# Side-chain replacements in a minibinder against *Nostoc* ribonuclease 3 2

The target was ribonuclease 3 2 from *Nostoc* sp.

Target sequence: MTLVYPRRQRQLESLVRKLGLPITAPIKWELLDLALTHPTVSESANYEQLEFVGDAVVRLAAAVMLWETYPDCPVGDFAAIRSVLVSDRILAQLAREYGLELHLLVAGSATSDKIGQESRLADAFEAVLGALYLSTSNLELIRPWLDHHFRQLAAEIRLDPARLNYKAALQEWTQAQFKVLPEYRVVEINQANRTQERFAAEVWLHGNKLGEGKGRSIKAAEQAAAKVAFLAITPPEEIANQ

Starting binder: MSRRDRRRRRRDREDQELLIEAFVLGVQAFARNGGRLTEAEFREAEAILARVTNPRRARSILAWAERLRVR

In silico complex, binder last:
């Protein structure tokens, strides 16, 4: 039923309307309130368990959308695209578009931590999905508003591979196919001329080199190496066309 | 651990190595040939995958290699 605190109830009803859901939607308001309560406010009643549920929910929602939208797409392509769709960056972006930061209860010491803000918003977004899922035991309160974001982003990701999280996608794919994880070997590059690329990385799988790349940082070099390996899994559109 | 369990784990490791070998061959060939496998490279991958004892595990890698095959 509705919350004890009318102001909080009105805030959450405003959020639900922003999601495009009817005010008659069968929302368990106590779960939605809990999903928007950071651990800094209460260690015993916060969003962490709902976040755990929401992690599975967002991955399922993305998977179902991809299955419906790209029925001929290989599983490795699904893994690549989904890893970006459910990244902290994307989930925090969606959280901001719906104004979740306005409703997330956070203690004062945590409100000034800009480094942790992306992660907090992504966690809260997942917790909200967990609450919506547990309200109906299905995706009826989620897919009507989430699908179009995921569909648009998936189309963009397929056209612009630089937006892919190649390390995460490669890991998911190799784990699914071979039950092994990629290994990275990185060295710092010394060059006579000033260059933006300071590091070289190789990506290896079970003692075999899959690719290599360079970058401004260790992470960037590893992503470049993973990209080389992963492009073979998700070849360019002209090769992958029907 | 039983002898049956040890034998199964050895087969699983051997299958895993074959799957990875075929995949690595395909990735390296993809890089060399501008996004395609030659008929010879495809046949080599196919021969490796034919040695996998659990054919279910080989099917996805073979399907992937087929998509890259020169027509």
């Amino acid at each position: 039923m509705t919350l004890v605190y009318p102001r909080r109830q009105r805030q959450l009803e405003s959020l639900v309307r922003k999601l495009g859901l009817p005010i008659t939607a069968p929302i368990k308001w106590e779960l939605l309130d809990l999903a928007l309560t950071h651990p800094t406010v209460s260690e015993s009643a916060n969003y962490e368990q709902l976040e755990f549920v929401g992690d599975a929910v967002v991955r399922l929602a993305a998977a179902v959308m991809l299955w419906e939208t790209y029925p001929d797409c290989p599983v490795g392509d699904f893994a690549a695209i989904r890893s970006v769709l459910v990244s902290d960056r994307i989930l925090a972006q969606l959280a901001r578009e719906y104004g979740l930061e306005l409703h997330l209860l956070v203690a004062g010491s945590a409100t000034s931590d800009k480094i942790g803000q992306e992660s907090r918003l992504a966690d809260a977004f997942e917790a909200v999905l967990g609450a919506l899922y547990l309200s109906t035991s299905n995706l009826e309160l989620i897919r009507p508003w989430l699908d179009h974001h995921f569909r648009q982003l998936a189309a963009e990701i397929r056209l612009d591979p630089a937006r892919l999280n190649y390390k995460a996608a490669l890991q998911e794919w190799t784990q699914a196919q071979f039950k092994v994880l990629p290994e990275y070997r990185v060295v710092e590059i010394n060059q006579a001329n000033r260059t933006q690329e300071r590091f070289a990385a190789e990506v290896w799988l079970h003692g075999n080199k899959l690719g290599e790349g360079k970058g401004r940082s260790i992470k960037a070099a590893e992503q470049a190496a993973a990209k080389v390996a992963f492009l073979a899994i998700t070849p360019p559109e002209e090769i992958a066309n029907q | 651990m039983s002898r049956r369990d040890r034998r199964r784990r050895r087969r699983d490791r051997e299958d895993q190595e074959l799957l990875i070998e075929a995949f690595v061959l395909g990735v390296q060939a993809f890089a060399r040939n501008g996004g395609r496998l030659t008929e010879a490279e495809f046949r080599e991958a196919e021969a490796i995958l034919a040695r996998v004892t659990n054919p279910r595990r080989a099917r996805s890698i073979l399907a992937w290699a087929e998509r890259l095959r020169v027509r």

All structures and outcomes below were computed rather than measured, and remain plausible but untested predictions.

## 1. V27W and G35M

Together, V27W and G35M ranked far lower than the starting design, which remained the incumbent. Val27, in binder helix 1, had rested against target Leu210 and Ala232, while Gly35, in a loop, only grazed target Ile239. The variant could not be placed reliably on the target. Tryptophan may have crowded a site suited to valine, or the loop may have needed glycine's flexibility.

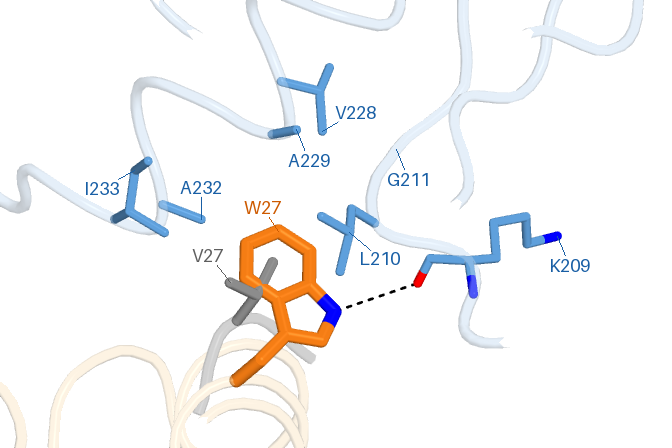
V27W, with the old side chain in gray, the new one in orange, and target residues including Leu210, Ala229 and Ala232 in blue. These views use one predicted model apiece and draw its polar contacts as dashes; some don't hold up in repeat predictions, and the text doesn't count them.

## 2. V24I

V24I was predicted to diminish binding and was discarded. In helix 1, isoleucine met target Asn208 and Leu210 just as valine had. Several contacts appeared elsewhere, but binder Phe30 lost target Pro235. The extra carbon may have nudged the helix, although the local contacts did not explain the decline.

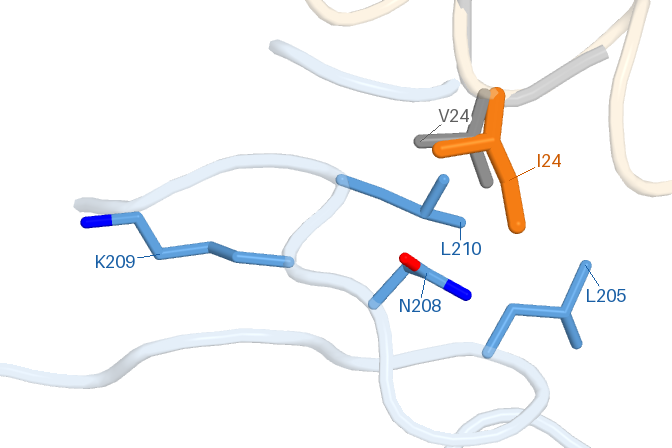
V24I beside target Leu205, Asn208, Lys209 and Leu210.

## 3. I61M

I61M ranked higher and became the incumbent. Ile61, in binder helix 3, had touched target Trp173, Gln177 and Phe178, whereas methionine retained only Phe178. A flexible, unbranched side chain perhaps settled against that aromatic ring with less strain, so that fit mattered more than breadth of contact.

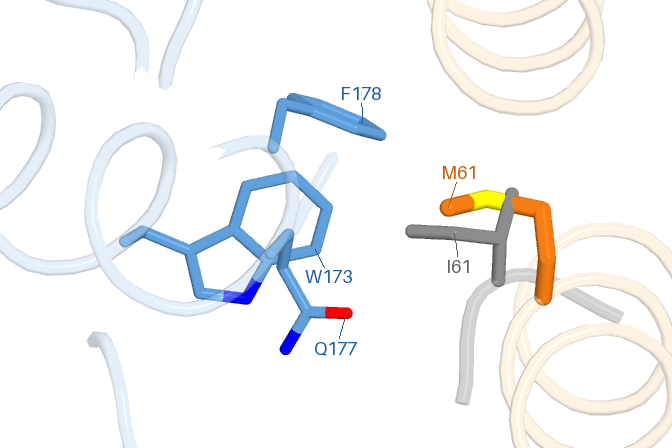
I61M beside target Trp173, Gln177 and Phe178.

## 4. I20N and R67W

Combining I20N with R67W was predicted to diminish binding sharply, and neither was kept. Ile20, in binder helix 1, had lain against target Phe178, Val180 and His206, while Arg67, in helix 3, merely brushed target Ile233 and Pro235. No dependable binding arrangement emerged. Placing polar asparagine on a largely hydrophobic patch was a plausible cause, but the bulky tryptophan could also have contributed.

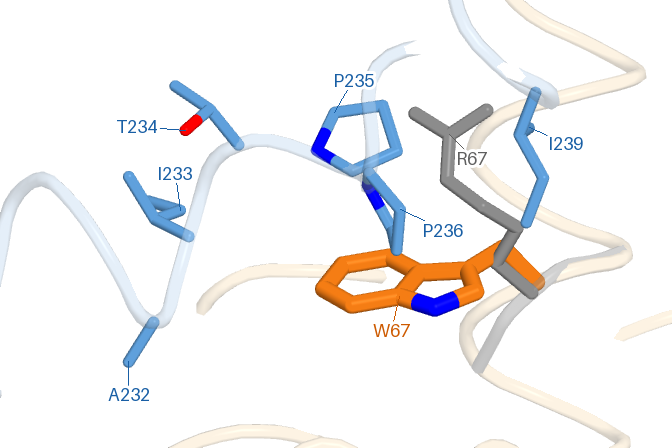
R67W near target Ile233, Pro235 and Ile239, with the old binder superimposed on the new pose.

## 5. R57F

R57F ranked lower, leaving the incumbent in place. Arg57, in binder helix 3, had formed a hydrogen bond to the backbone of target Gln177. Phenylalanine, whose side chain cannot make that bond, found no lasting partner, and binder Ile20 also lost target Val180. New contacts between the C-terminal ends of the two chains apparently did not compensate.

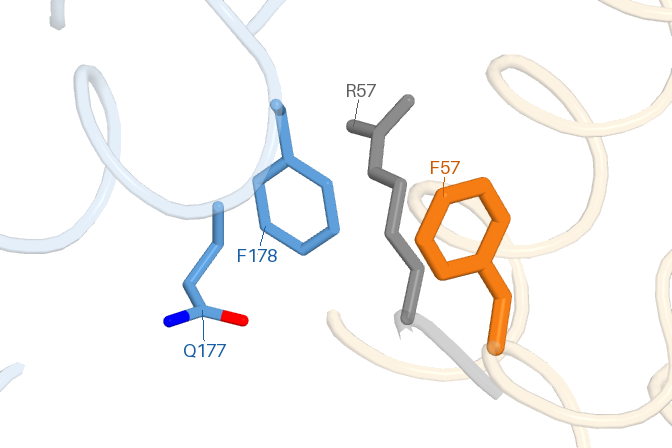
R57F near target Gln177 and Phe178.

## 6. I20V and Q28E

The pair I20V and Q28E ranked far lower and was dropped. In binder helix 1, Ile20 had covered target Phe178, Val180 and His206, and Gln28 had hydrogen-bonded to the backbone of target Lys209. The variant's position on the target was uncertain. Valine offers less hydrophobic surface, and glutamate carries a negative charge and lacks glutamine's hydrogen-bond donor, so either replacement could have been responsible.

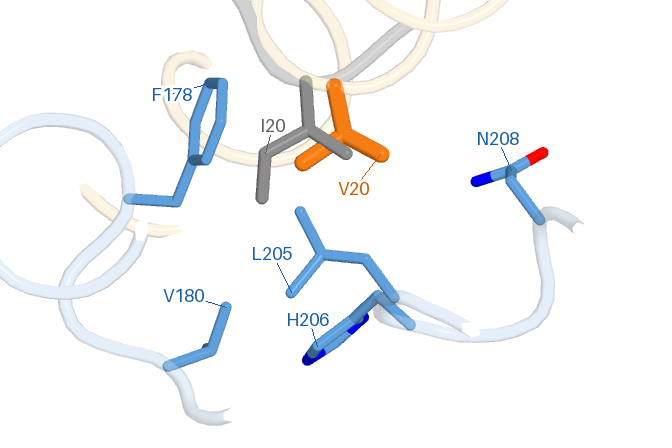
I20V among target Phe178, Val180, Leu205 and His206.

## 7. A29G

A29G was predicted to boost binding and joined I61M in the incumbent. Neither alanine nor glycine at this helix 1 position made a persistent contact with the target, although binder Arg71 now reached target Pro235. Removing the methyl group may have let the binder's helices settle differently, but the contacts offered no direct explanation.

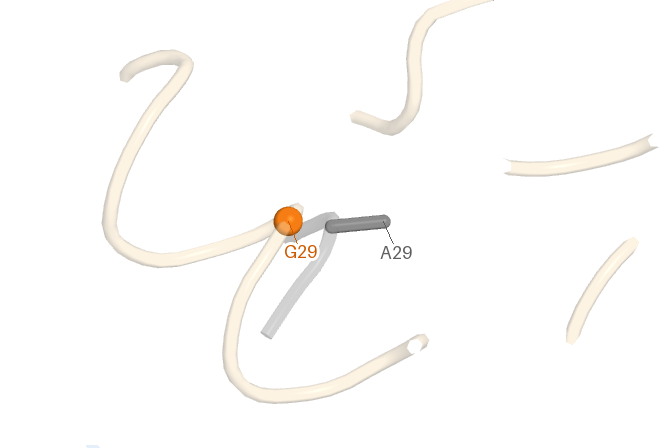
A29G, with no target residue near enough to be drawn.

## 8. F23M

With F23M, the design ranked far lower, so phenylalanine stayed. Phe23, in binder helix 1, had nestled among target Trp173, Phe178, Leu205, Leu210 and Ile233. Methionine yielded no trustworthy model of the complex. Hydrophobicity alone seemed insufficient in this pocket, which probably favored a flat, rigid ring.

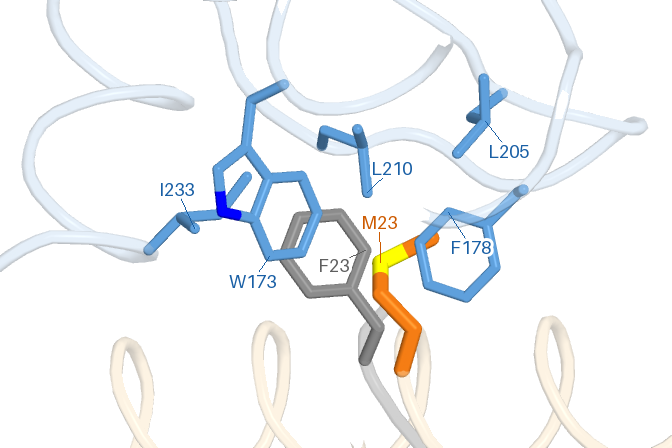
F23M among target Trp173, Phe178, Leu205, Leu210 and Ile233.

## 9. W64L

W64L left predicted binding essentially unchanged and was not adopted. Trp64, in binder helix 3, had leaned on target Ala232 and Ile233 and hydrogen-bonded to the Ala232 backbone. Leucine gave up Ala232, kept Ile233 and reached target Trp173. Binder Arg67 gained a hydrogen bond to the backbone of target Ile233 and a salt bridge with target Glu238, while binder Leu68 and Arg71 lost target Pro235. These gains and losses may have cancelled out.

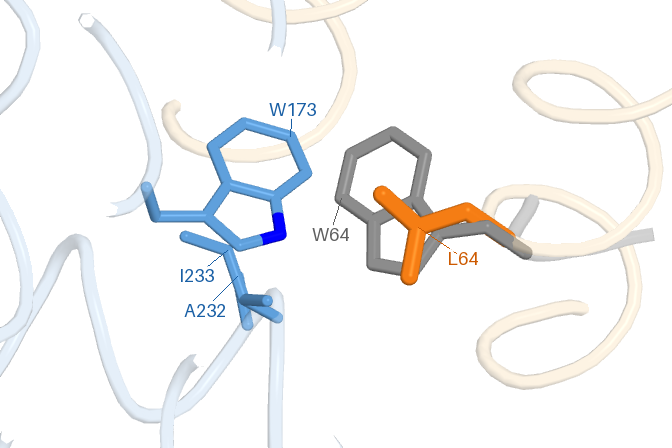
W64L beside target Trp173, Ala232 and Ile233.

## 10. F23W

F23W was predicted to diminish binding greatly, and the incumbent stood. Binder Phe23 had fitted the pocket running from target Trp173 and Phe178 to Leu210 and Ile233, but with tryptophan the binder could not be positioned with confidence. Taken with F23M, this suggested that the pocket selected for size and shape, since neither a flexible chain nor a larger ring could substitute.

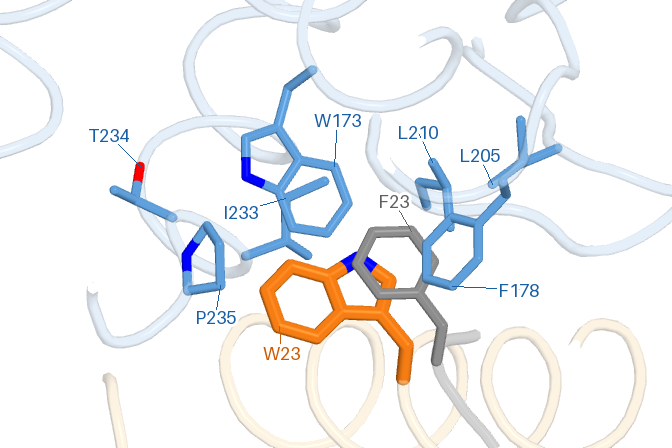
F23W among target residues including Trp173, Phe178, Leu210 and Ile233.

## 11. R3D and Q16N

R3D with Q16N ranked slightly higher, and both helix 1 replacements entered the incumbent. Binder position 3 had no stable target contact before or after. Asn16 preserved glutamine's hydrogen bond to the backbone of target Phe178 and added packing against that residue. The shorter amide may have sat more snugly, although a contribution from the charge reversal at position 3 could not be excluded.

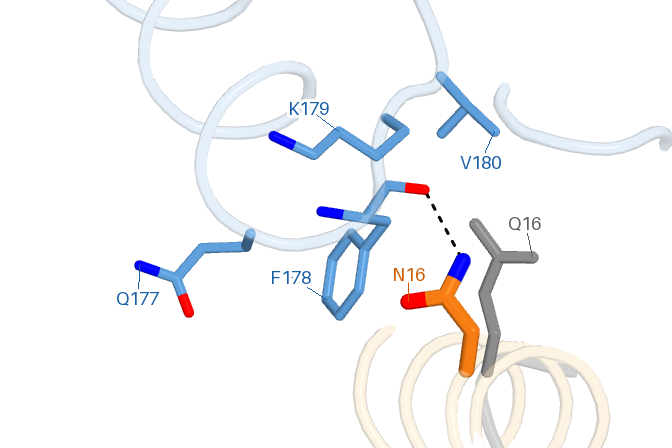
Q16N beside target Gln177, Phe178, Lys179 and Val180.

## 12. D3W

D3W ranked about level with the incumbent, which kept its aspartate. Neither side chain engaged the target consistently from the start of helix 1. Tolerance of such different residues implied that this position mattered little to the interface.

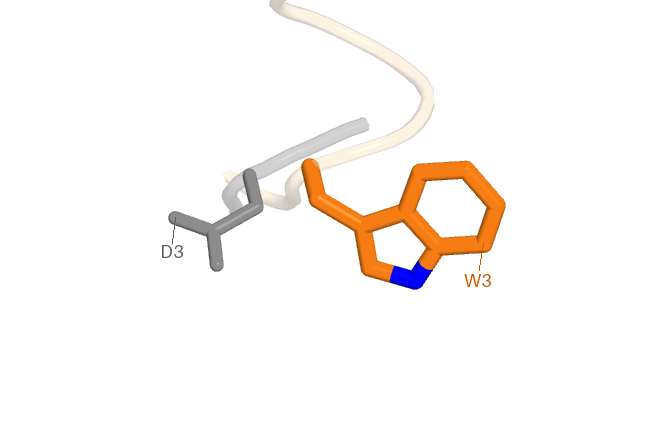
D3W, with no target residue within drawing distance.

## 13. N16Q and V70P

N16Q combined with V70P was predicted to diminish binding and was set aside. Binder Gln16 kept the hydrogen bond to the backbone of target Phe178 but lost asparagine's packing. Position 70, in helix 3, held no steady target contact in either form. Elsewhere, binder Val24 lost target Leu210, and binder Phe30 and Arg71 lost target Pro235, while contacts formed with target Ile239 and Ala240. The result fitted a preference for Asn16, but proline could also have disturbed the end of the helix.

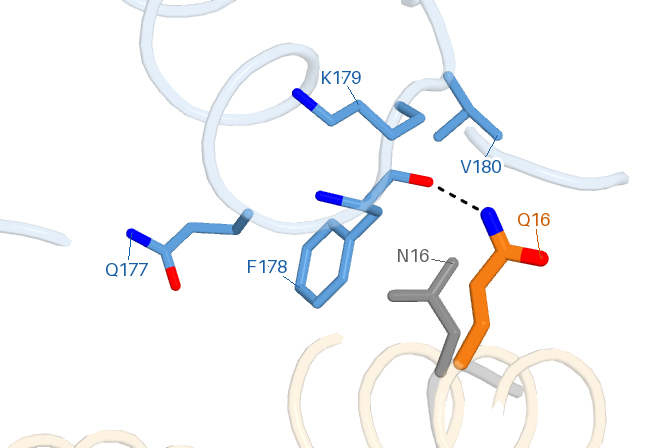
N16Q near target Gln177, Phe178, Lys179 and Val180.

## 14. N16R and V24P

The design carrying N16R and V24P ranked far lower and was rejected. Binder Asn16 had engaged target Phe178, and Val24 had met target Asn208 and Leu210; the variant gave no credible pose for comparison. Proline probably distorted helix 1, and arginine may have been too long to replace asparagine, but their effects could not be separated.

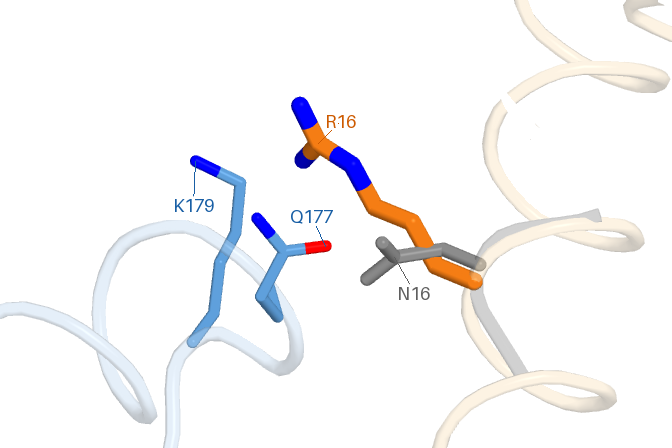
N16R near target Gln177 and Lys179, with the old binder overlaid on the new pose.

## 15. R71H

R71H made no appreciable difference to the ranking, and arginine was retained. At the binder's C-terminus, Arg71 had lain against target Pro235 and Glu237, forming a salt bridge with the latter. Histidine touched target Ala240 instead, while binder Ile20 gained target Leu205 and binder Arg36 gained target Gln242. The salt bridge thus appeared either dispensable or offset by these contacts.

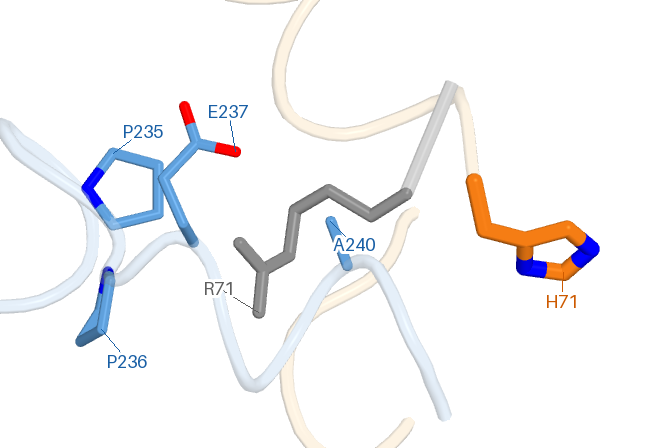
R71H near target Pro235, Pro236, Glu237 and Ala240.

## The resulting design and the target's preferences

The best design overall: MSDRDRRRRRRDREDNELLIEAFVLGVQGFARNGGRLTEAEFREAEAILARVTNPRRARSMLAWAERLRVR

It carried R3D, Q16N, A29G and I61M and ranked far higher than the starting binder. Its interface was predicted with moderate confidence.

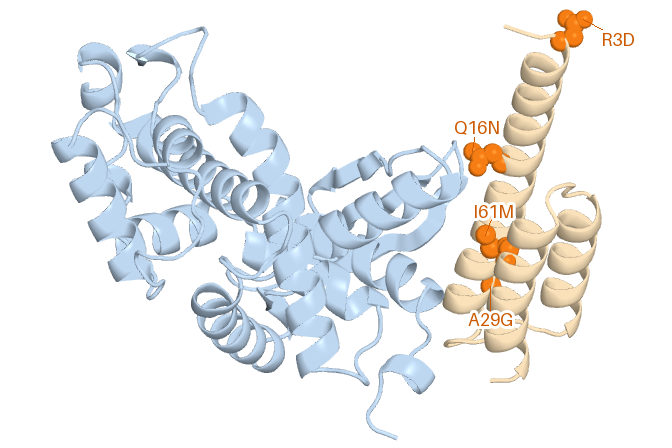
The whole final complex, with the target in pale blue, the binder in pale orange, and side chains that differ from the start as orange spheres.

The predictions favored a hydrophobic face on binder helix 1, centered on phenylalanine at position 23 in the pocket formed by target Trp173, Phe178, Leu205, Leu210 and Ile233. Binder Leu19, Ile20, Val24, Val27 and Phe30 extended this face, with valine preferred to isoleucine at 24. On helix 3, methionine was favored over isoleucine at 61, while 64 accepted tryptophan or leucine.

Around this core, the favored designs hydrogen-bonded to the target backbone through binder Asn16, Gln28 and Arg57, although only Arg57 was tested alone. Glycine was preferred at 29 for unclear reasons, and positions 3 and 71 tolerated the replacements tried.

The predictions argued against methionine or tryptophan at 23 and against phenylalanine at 57. Paired replacements cautioned, less conclusively, against a smaller or polar residue at 20, bulk at 27 or 35, arginine at 16, glutamate at 28, tryptophan at 67, and proline within the helices.